Side-chain changes in a nanobody against a RelE/ParE family toxin

The starting design was a 113-residue nanobody (VHH), modelled against a type II toxin-antitoxin system RelE/ParE family toxin from an unclassified Symploca, possibly a single domain of it. All structures and binding effects were computed, and none was measured.

Target: MQFSLKYAPSFQASLDKLSKSQRFKKNLSDKKALQEKVKEILKEIVEDPFFLNSSVSSEPEPLPKKLKLPSSLEFRKIRFKIGKGESGQVRIVYLVNRDEYKVHLLFIFNHEQYEKRPPDDYIKVLIQDTLEEE

Starting nanobody: DVQLVESGGGLVQPGGSLRLSCAASESNFSLYILAWYRQGPGEQRELVAVITSRGRQLYADSVKGRFTISRDNAKNMVYLLMSNLRPEDTAVYYCNRFPDDPWGQGTQVTVSS

Predicted structure:
Amino acid sequence: MQFSLKYAPSFQASLDKLSKSQRFKKNLSDKKALQEKVKEILKEIVEDPFFLNSSVSSEPEPLPKKLKLPSSLEFRKIRFKIGKGESGQVRIVYLVNRDEYKVHLLFIFNHEQYEKRPPDDYIKVLIQDTLEEE
Amino acid sequence: DVQLVESGGGLVQPGGSLRLSCAASESNFSLYILAWYRQGPGEQRELVAVITSRGRQLYADSVKGRFTISRDNAKNMVYLLMSNLRPEDTAVYYCNRFPDDPWGQGTQVTVSS
């Protein structure tokens, strides 16, 4: 493996919350599909955190206002869909550290929880807390 | 199924101190970022202080140097120690998982001579 994975506590909490949400709690097929898709993404992200030539959609994600990162760090978002509807549209936000070969998983959510992403104040805190862990 | 209960508010004179408490009843408390918010009369709710799962503290500019947020993961508690209180600190104070939307009853802080 070329990159190592770091799981922020927020990622663990948000994945548990999403898995137990009304969208996935009652739909065991979609819950299993969510688990398998996340597992697939985690295997691929350590080999290529930019997902070049992948069926997985990943793009740079805009930083919160007034937050600047060293050039070695990049804030990114993965998009995928499980089943039908807005609540099946799932997003993962993460940081890539090119210098240390680390990927920090920050948060996972669906469009039922947030139309675009968690508030900028929250994202700023996640990023800052993650950088201080290093 | 998370419940957060605020307490410790009251009436205090300017320059005084209060300690607010927030009790949680969940087993994964240590994973969450916790925050105190406040809402004054006719005002929008504003973020006051944040404490991360690792204990990093962040404050609104209006309260820096006067307020201290802390947590006790063993007791599932978050605290806000408020010092040198001013009339403009008068508000209902809320504890919440950052950035969770559901709100409890809050605890009223009134700073008046």

Numbering is sequential along each chain rather than by an antibody scheme. The nanobody's CDR1 lay against target Pro9 and Ala13. CDR2 met target Val125 and the acidic Asp129, Glu132 and Glu133, while CDR3 covered target Pro119, Asp121, Tyr122 and Val125. This design was the first lead.

Round 1. L34M, T52S, S53G and F98D were combined. Binder Leu34 had no steady contact, Thr52 hydrogen-bonded to target Asp129, Ser53 touched target Pro9, and Phe98 covered target Asp121, Tyr122 and Val125. The changes were expected to reduce affinity. Binder Asp98 reached target Lys17 and Tyr114, but these polar bonds probably could not repay the lost aromatic packing and diminished CDR2 contacts.

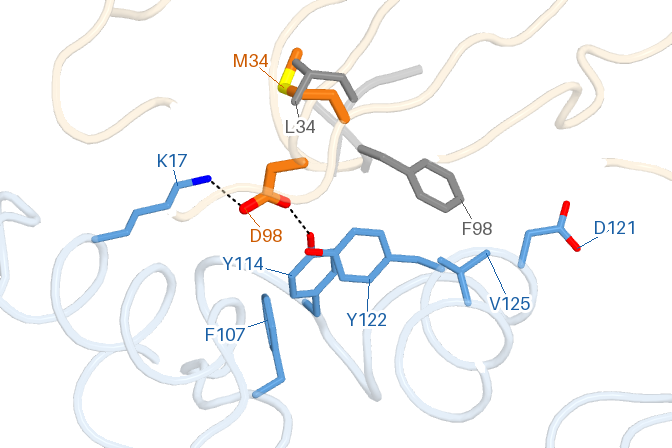
F98D and L34M, with old side chains gray, new ones orange and target residues, including Lys17, Tyr114 and Tyr122, blue. In every panel, a dashed line is a polar contact in that particular model; the text goes by what most predictions agree on, which may be fewer bonds.

Round 2. R54L and R56S replaced the CDR2 arginines, which formed salt bridges to target Asp129 and Glu133 (Arg54) and Glu132 (Arg56). The modelled interaction got weaker. No reliable pose emerged, though this arrangement may have depended on charge pairing.

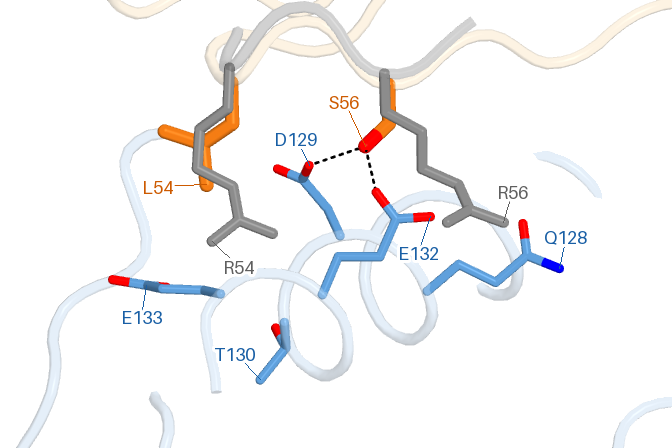
R54L and R56S beside target Asp129, Glu132 and Glu133.

Round 3. N28G, L31A and Y32K in CDR1 accompanied R56L. Binder Asn28 grazed target Asp16, Leu31 rested on target Pro9 and Ala13, Tyr32 on target Ala13, and Arg56 paired with target Glu132. The variant was expected to be a weaker binder. Its Leu56 lay against target Gln128, Asp129 and Glu132 without a salt bridge, and CDR1 nearly let go, suggesting that its hydrophobic contacts mattered.

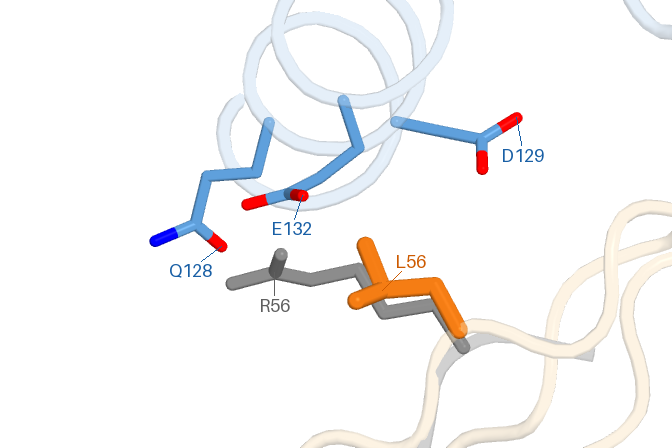
R56L with target Gln128, Asp129 and Glu132.

Round 4. Q57T altered a CDR2 residue without steady contacts, while F98Y and P99G altered the CDR3 pair covering target Pro119, Tyr122 and their neighbours. Together they were expected to reduce affinity greatly. The pose was uncertain; glycine may have loosened a loop that proline had stiffened.

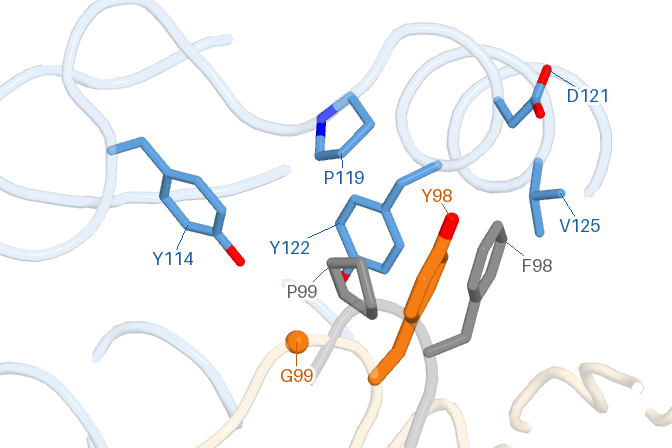
F98Y and P99G near target Pro119, Tyr122 and Val125.

Round 5. T52S, R56V and P99G changed binder residues touching target Asp129, Glu132 and the Pro119/Tyr122 patch, respectively. The modelled interaction weakened. Binder Ser52 kept the hydrogen bond, and Val56 packed where arginine had paired. Gly99 made no steady contact and Phe98 left target Val125, consistent with a less well supported CDR3.

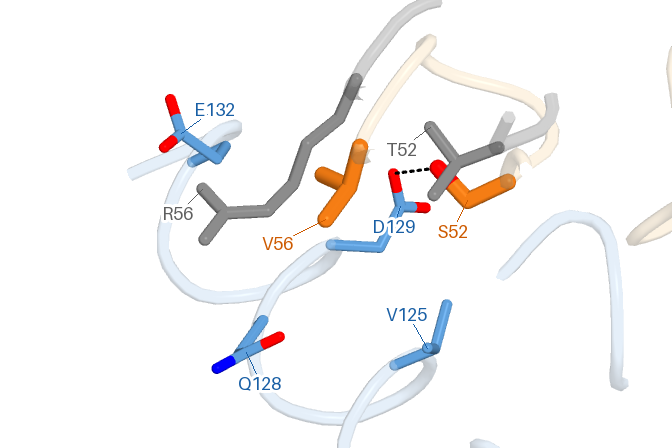
R56V and T52S with target Gln128, Asp129 and Glu132.

Round 6. T52Y and F98W enlarged the binder's hydrogen-bond partner for target Asp129 and its ring over target Tyr122. A weaker binder was expected. Tyr52 bonded to target Gln128 instead, Trp98 lacked the contact with target Asp121, and binder Leu58 lost target Val125. The added bulk may have disturbed the fit.

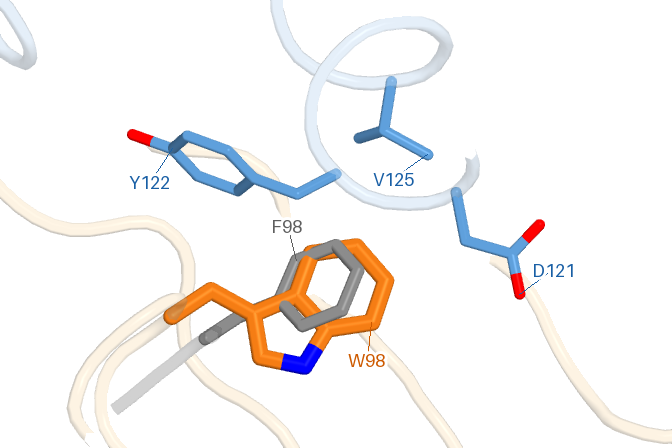
F98W against target Asp121, Tyr122 and Val125.

Round 7. R54W, F98S and D100I replaced the binder's salt bridges to target Asp129 and Glu133, its ring on target Tyr122, and a faint contact with target Lys17. The modelled interaction became much weaker. No dependable pose was found, plausibly because charge pairing and aromatic packing were removed together.

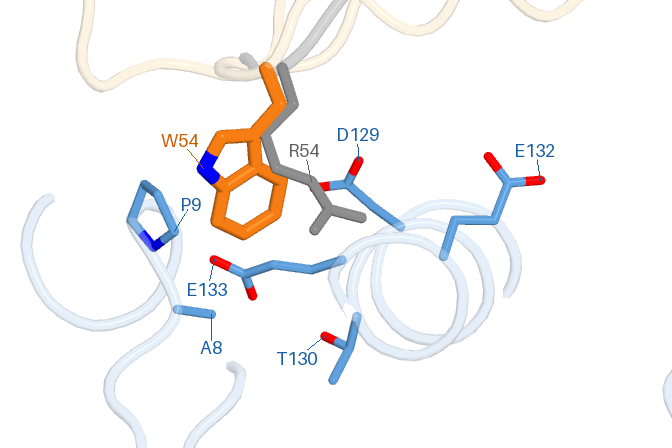
R54W near target Pro9, Asp129 and Glu133.

Round 8. Y32F, T52D and F98M changed binder residues resting on target Ala13, Asp129 and Tyr122, respectively. They were expected to reduce affinity sharply. The pose was unresolved, but an aspartate facing target Asp129 would probably be repelled.

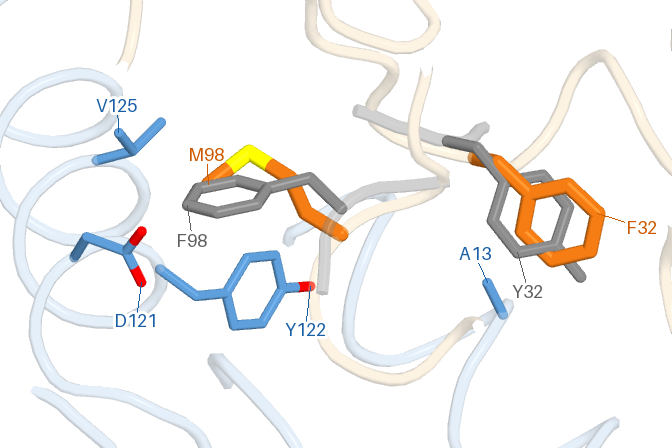
F98M and Y32F with target Ala13, Tyr122 and Val125.

Round 9. Y32M, P99A and D100E were tested where the binder touched target Ala13, covered target Pro119 and Tyr122, and brushed target Lys17. The result was expected to be a weaker binder. The longer Glu100 formed a salt bridge with target Lys17 and a hydrogen bond with target Tyr114. Binder Met32 and Ala99 made no steady contact, so lost packing apparently outweighed these gains.

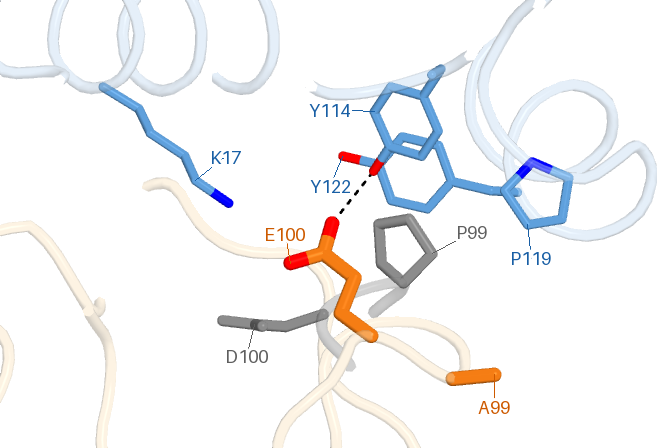
D100E and P99A with target Lys17, Tyr114, Pro119 and Tyr122.

Round 10. T52S, R56S and Q57T all fell in CDR2, where Thr52 bonded to target Asp129, Arg56 paired with target Glu132, and Gln57 had no steady partner. The set was expected to enhance affinity and became the current lead. The pose shifted: binder Ser52 and Ser56 both hydrogen-bonded to target Asp129, Ser56 also to target Glu132, and binder Ile33, Ala35 and Tyr37 reached target Tyr122. Small hydroxyl side chains may have let the helix settle closer. Each change had appeared in an unsuccessful set, so context evidently mattered.

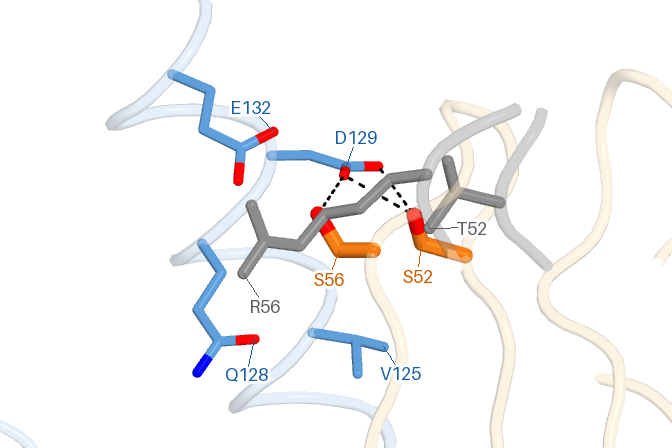
R56S and T52S with target Val125, Asp129 and Glu132.

Round 11. I33V (CDR1) and L58I (CDR2) were made in the current lead, where Ile33 touched target Tyr122 and Val125, and Leu58 touched target Asp121, Lys124 and Val125. The modelled interaction got stronger, and both changes were kept. The new residues retained those partners. Binder Phe98 gained target Asp121 and Pro99 gained target Tyr114 and Pro119, while Ala35, Tyr37 and Val50 left target Tyr122. Subtle reshaping probably seated CDR3 better.

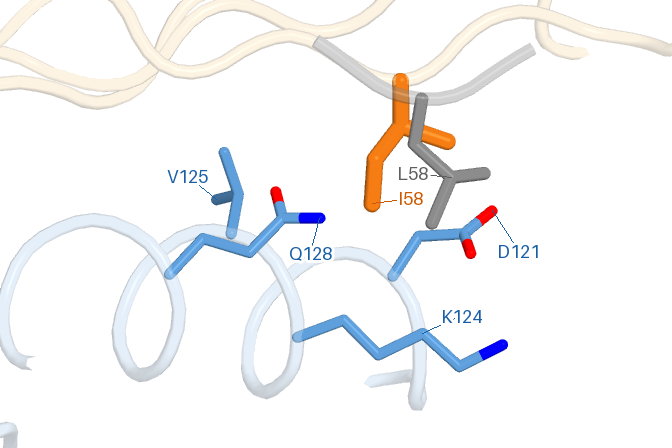
L58I against target Asp121, Lys124 and Val125.

Round 12. S30H, R54L, F98Y and D101R came next. Binder Ser30 skimmed target Pro9, Arg54 now merely rested on target Asp129, Phe98 covered target Pro119, Asp121 and Tyr122, and Asp101 had no steady contact. This variant was expected to be a stronger binder and became the current lead. Its Leu54 spanned target Pro9 and Asp129, Tyr98 kept the ring's contacts, and His30 and Arg101 had no steady partners. Unlike in round 2, the arginine's salt bridges were already gone, which may explain why leucine now suited.

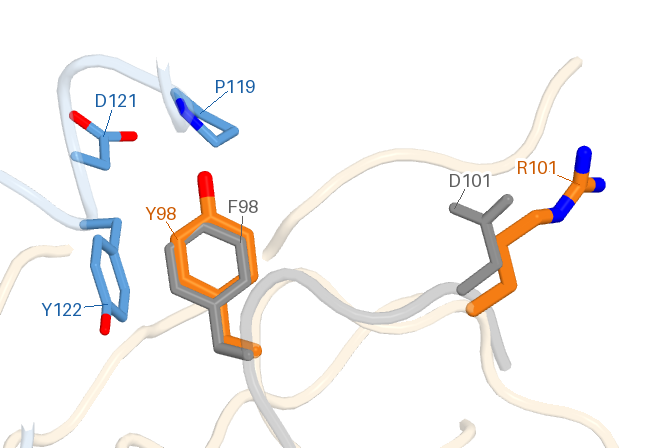
F98Y and D101R, with target Pro119, Asp121 and Tyr122.

Round 13. S52L, S56T, I58R and P99I replaced the binder serines bonded to target Asp129, the isoleucine on target Val125 and the proline on target Tyr114, Pro119 and Tyr122. The modelled interaction got far weaker. No trustworthy pose remained; crowding in CDR2 and loss of the proline were both plausible causes.

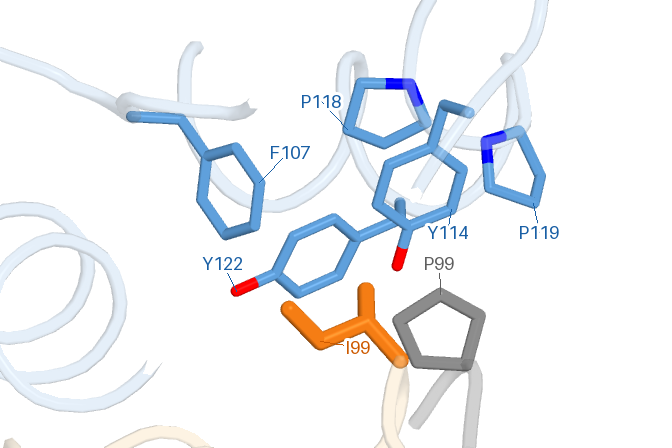
P99I near target Tyr114, Pro119 and Tyr122.

Round 14. S52E, S53Y and S56A changed the CDR2 serines, with Ser53 touching target Pro9 and the others bonding to target Asp129. They were expected to reduce affinity substantially. The pose was uncertain, but removing the hydroxyls and placing an acid near target Asp129 was probably costly.

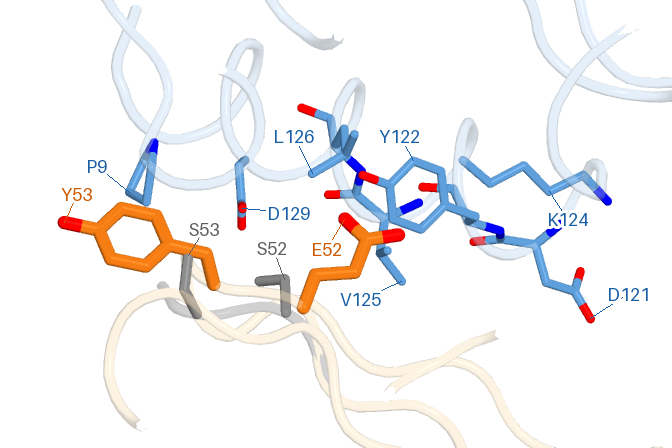
S53Y and S52E, overlaid on the earlier design's pose, near target Pro9, Val125 and Asp129.

Round 15. S53V, G55R and Y98L were combined. Binder Ser53 touched target Pro9, Gly55 grazed target Asp129, and Tyr98 covered target Pro119, Asp121 and Tyr122. A much weaker binder was expected. Its Val53 kept the contact, Arg55 found no steady partner, and Leu98 held only target Tyr122. Binder Arg97 also approached target Lys17, so reduced packing and charge repulsion may both have contributed.

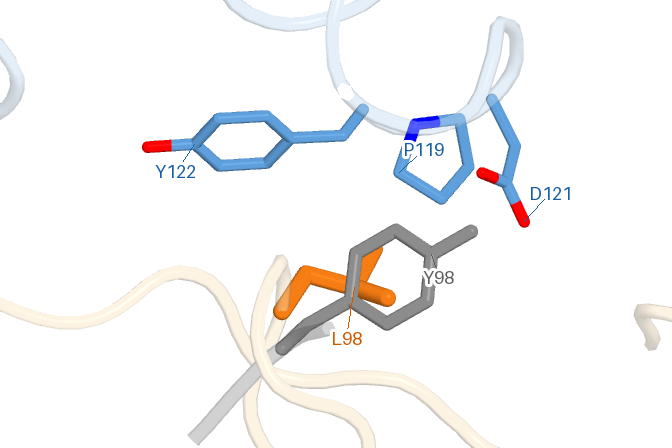
Y98L with target Pro119, Asp121 and Tyr122.

Round 16. L31N, L54E, I58Y and Y98V changed the binder leucines on target Pro9, the isoleucine on target Val125 and the ring on target Tyr122. The modelled interaction weakened markedly. Without a reliable pose the cause was unclear, although the set removed hydrophobic surface and put an acid beside target Asp129.

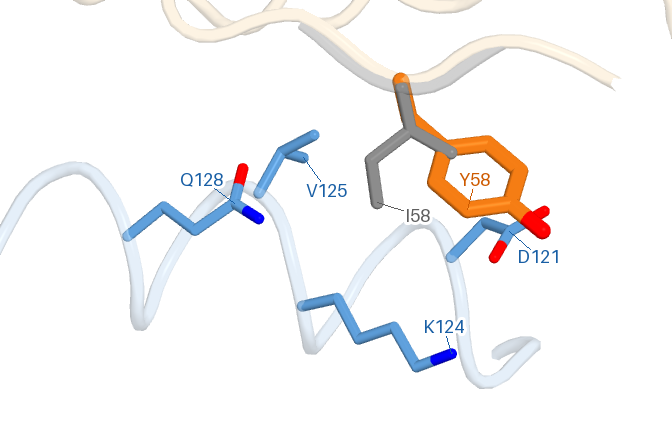
I58Y, overlaid on the earlier design's pose, near target Asp121, Lys124 and Val125.

The best design overall came from round 12 and carried S30H, I33V, T52S, R54L, R56S, Q57T, L58I, F98Y and D101R. It was expected to be a far stronger binder than the start, with a confidently predicted interface.

Final nanobody: DVQLVESGGGLVQPGGSLRLSCAASESNFHLYVLAWYRQGPGEQRELVAVISSLGSTIYADSVKGRFTISRDNAKNMVYLLMSNLRPEDTAVYYCNRYPDRPWGQGTQVTVSS

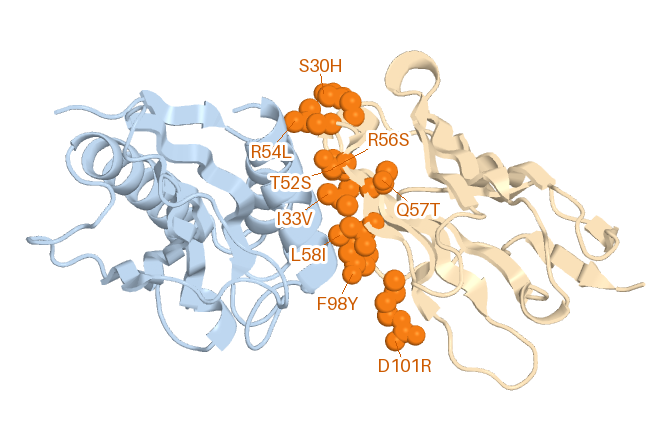
The final complex, with the target pale blue, the binder pale orange and side chains differing from the start as orange spheres.

The predictions favored a close, largely hydrophobic fit along the target helix bearing Tyr122 and Val125, using compact branched side chains at binder positions 33, 50 and 58. Serines at binder 52 and 56 hydrogen-bonded to target Asp129. Phenylalanine or tyrosine at binder 98, followed by Pro99, covered target Pro119 and Tyr122. Binder Leu31, Tyr32, Ser53 and Leu54 held the target's Pro9/Ala13 patch, and Asp100 paired with target Lys17.

The predictions disfavored sets that put acids near target Asp129, enlarged binder position 52, replaced Pro99, made position 98 non-aromatic, or traded packing for salt bridges. Because changes always came in groups, these preferences are inferences, and no single change can take the credit.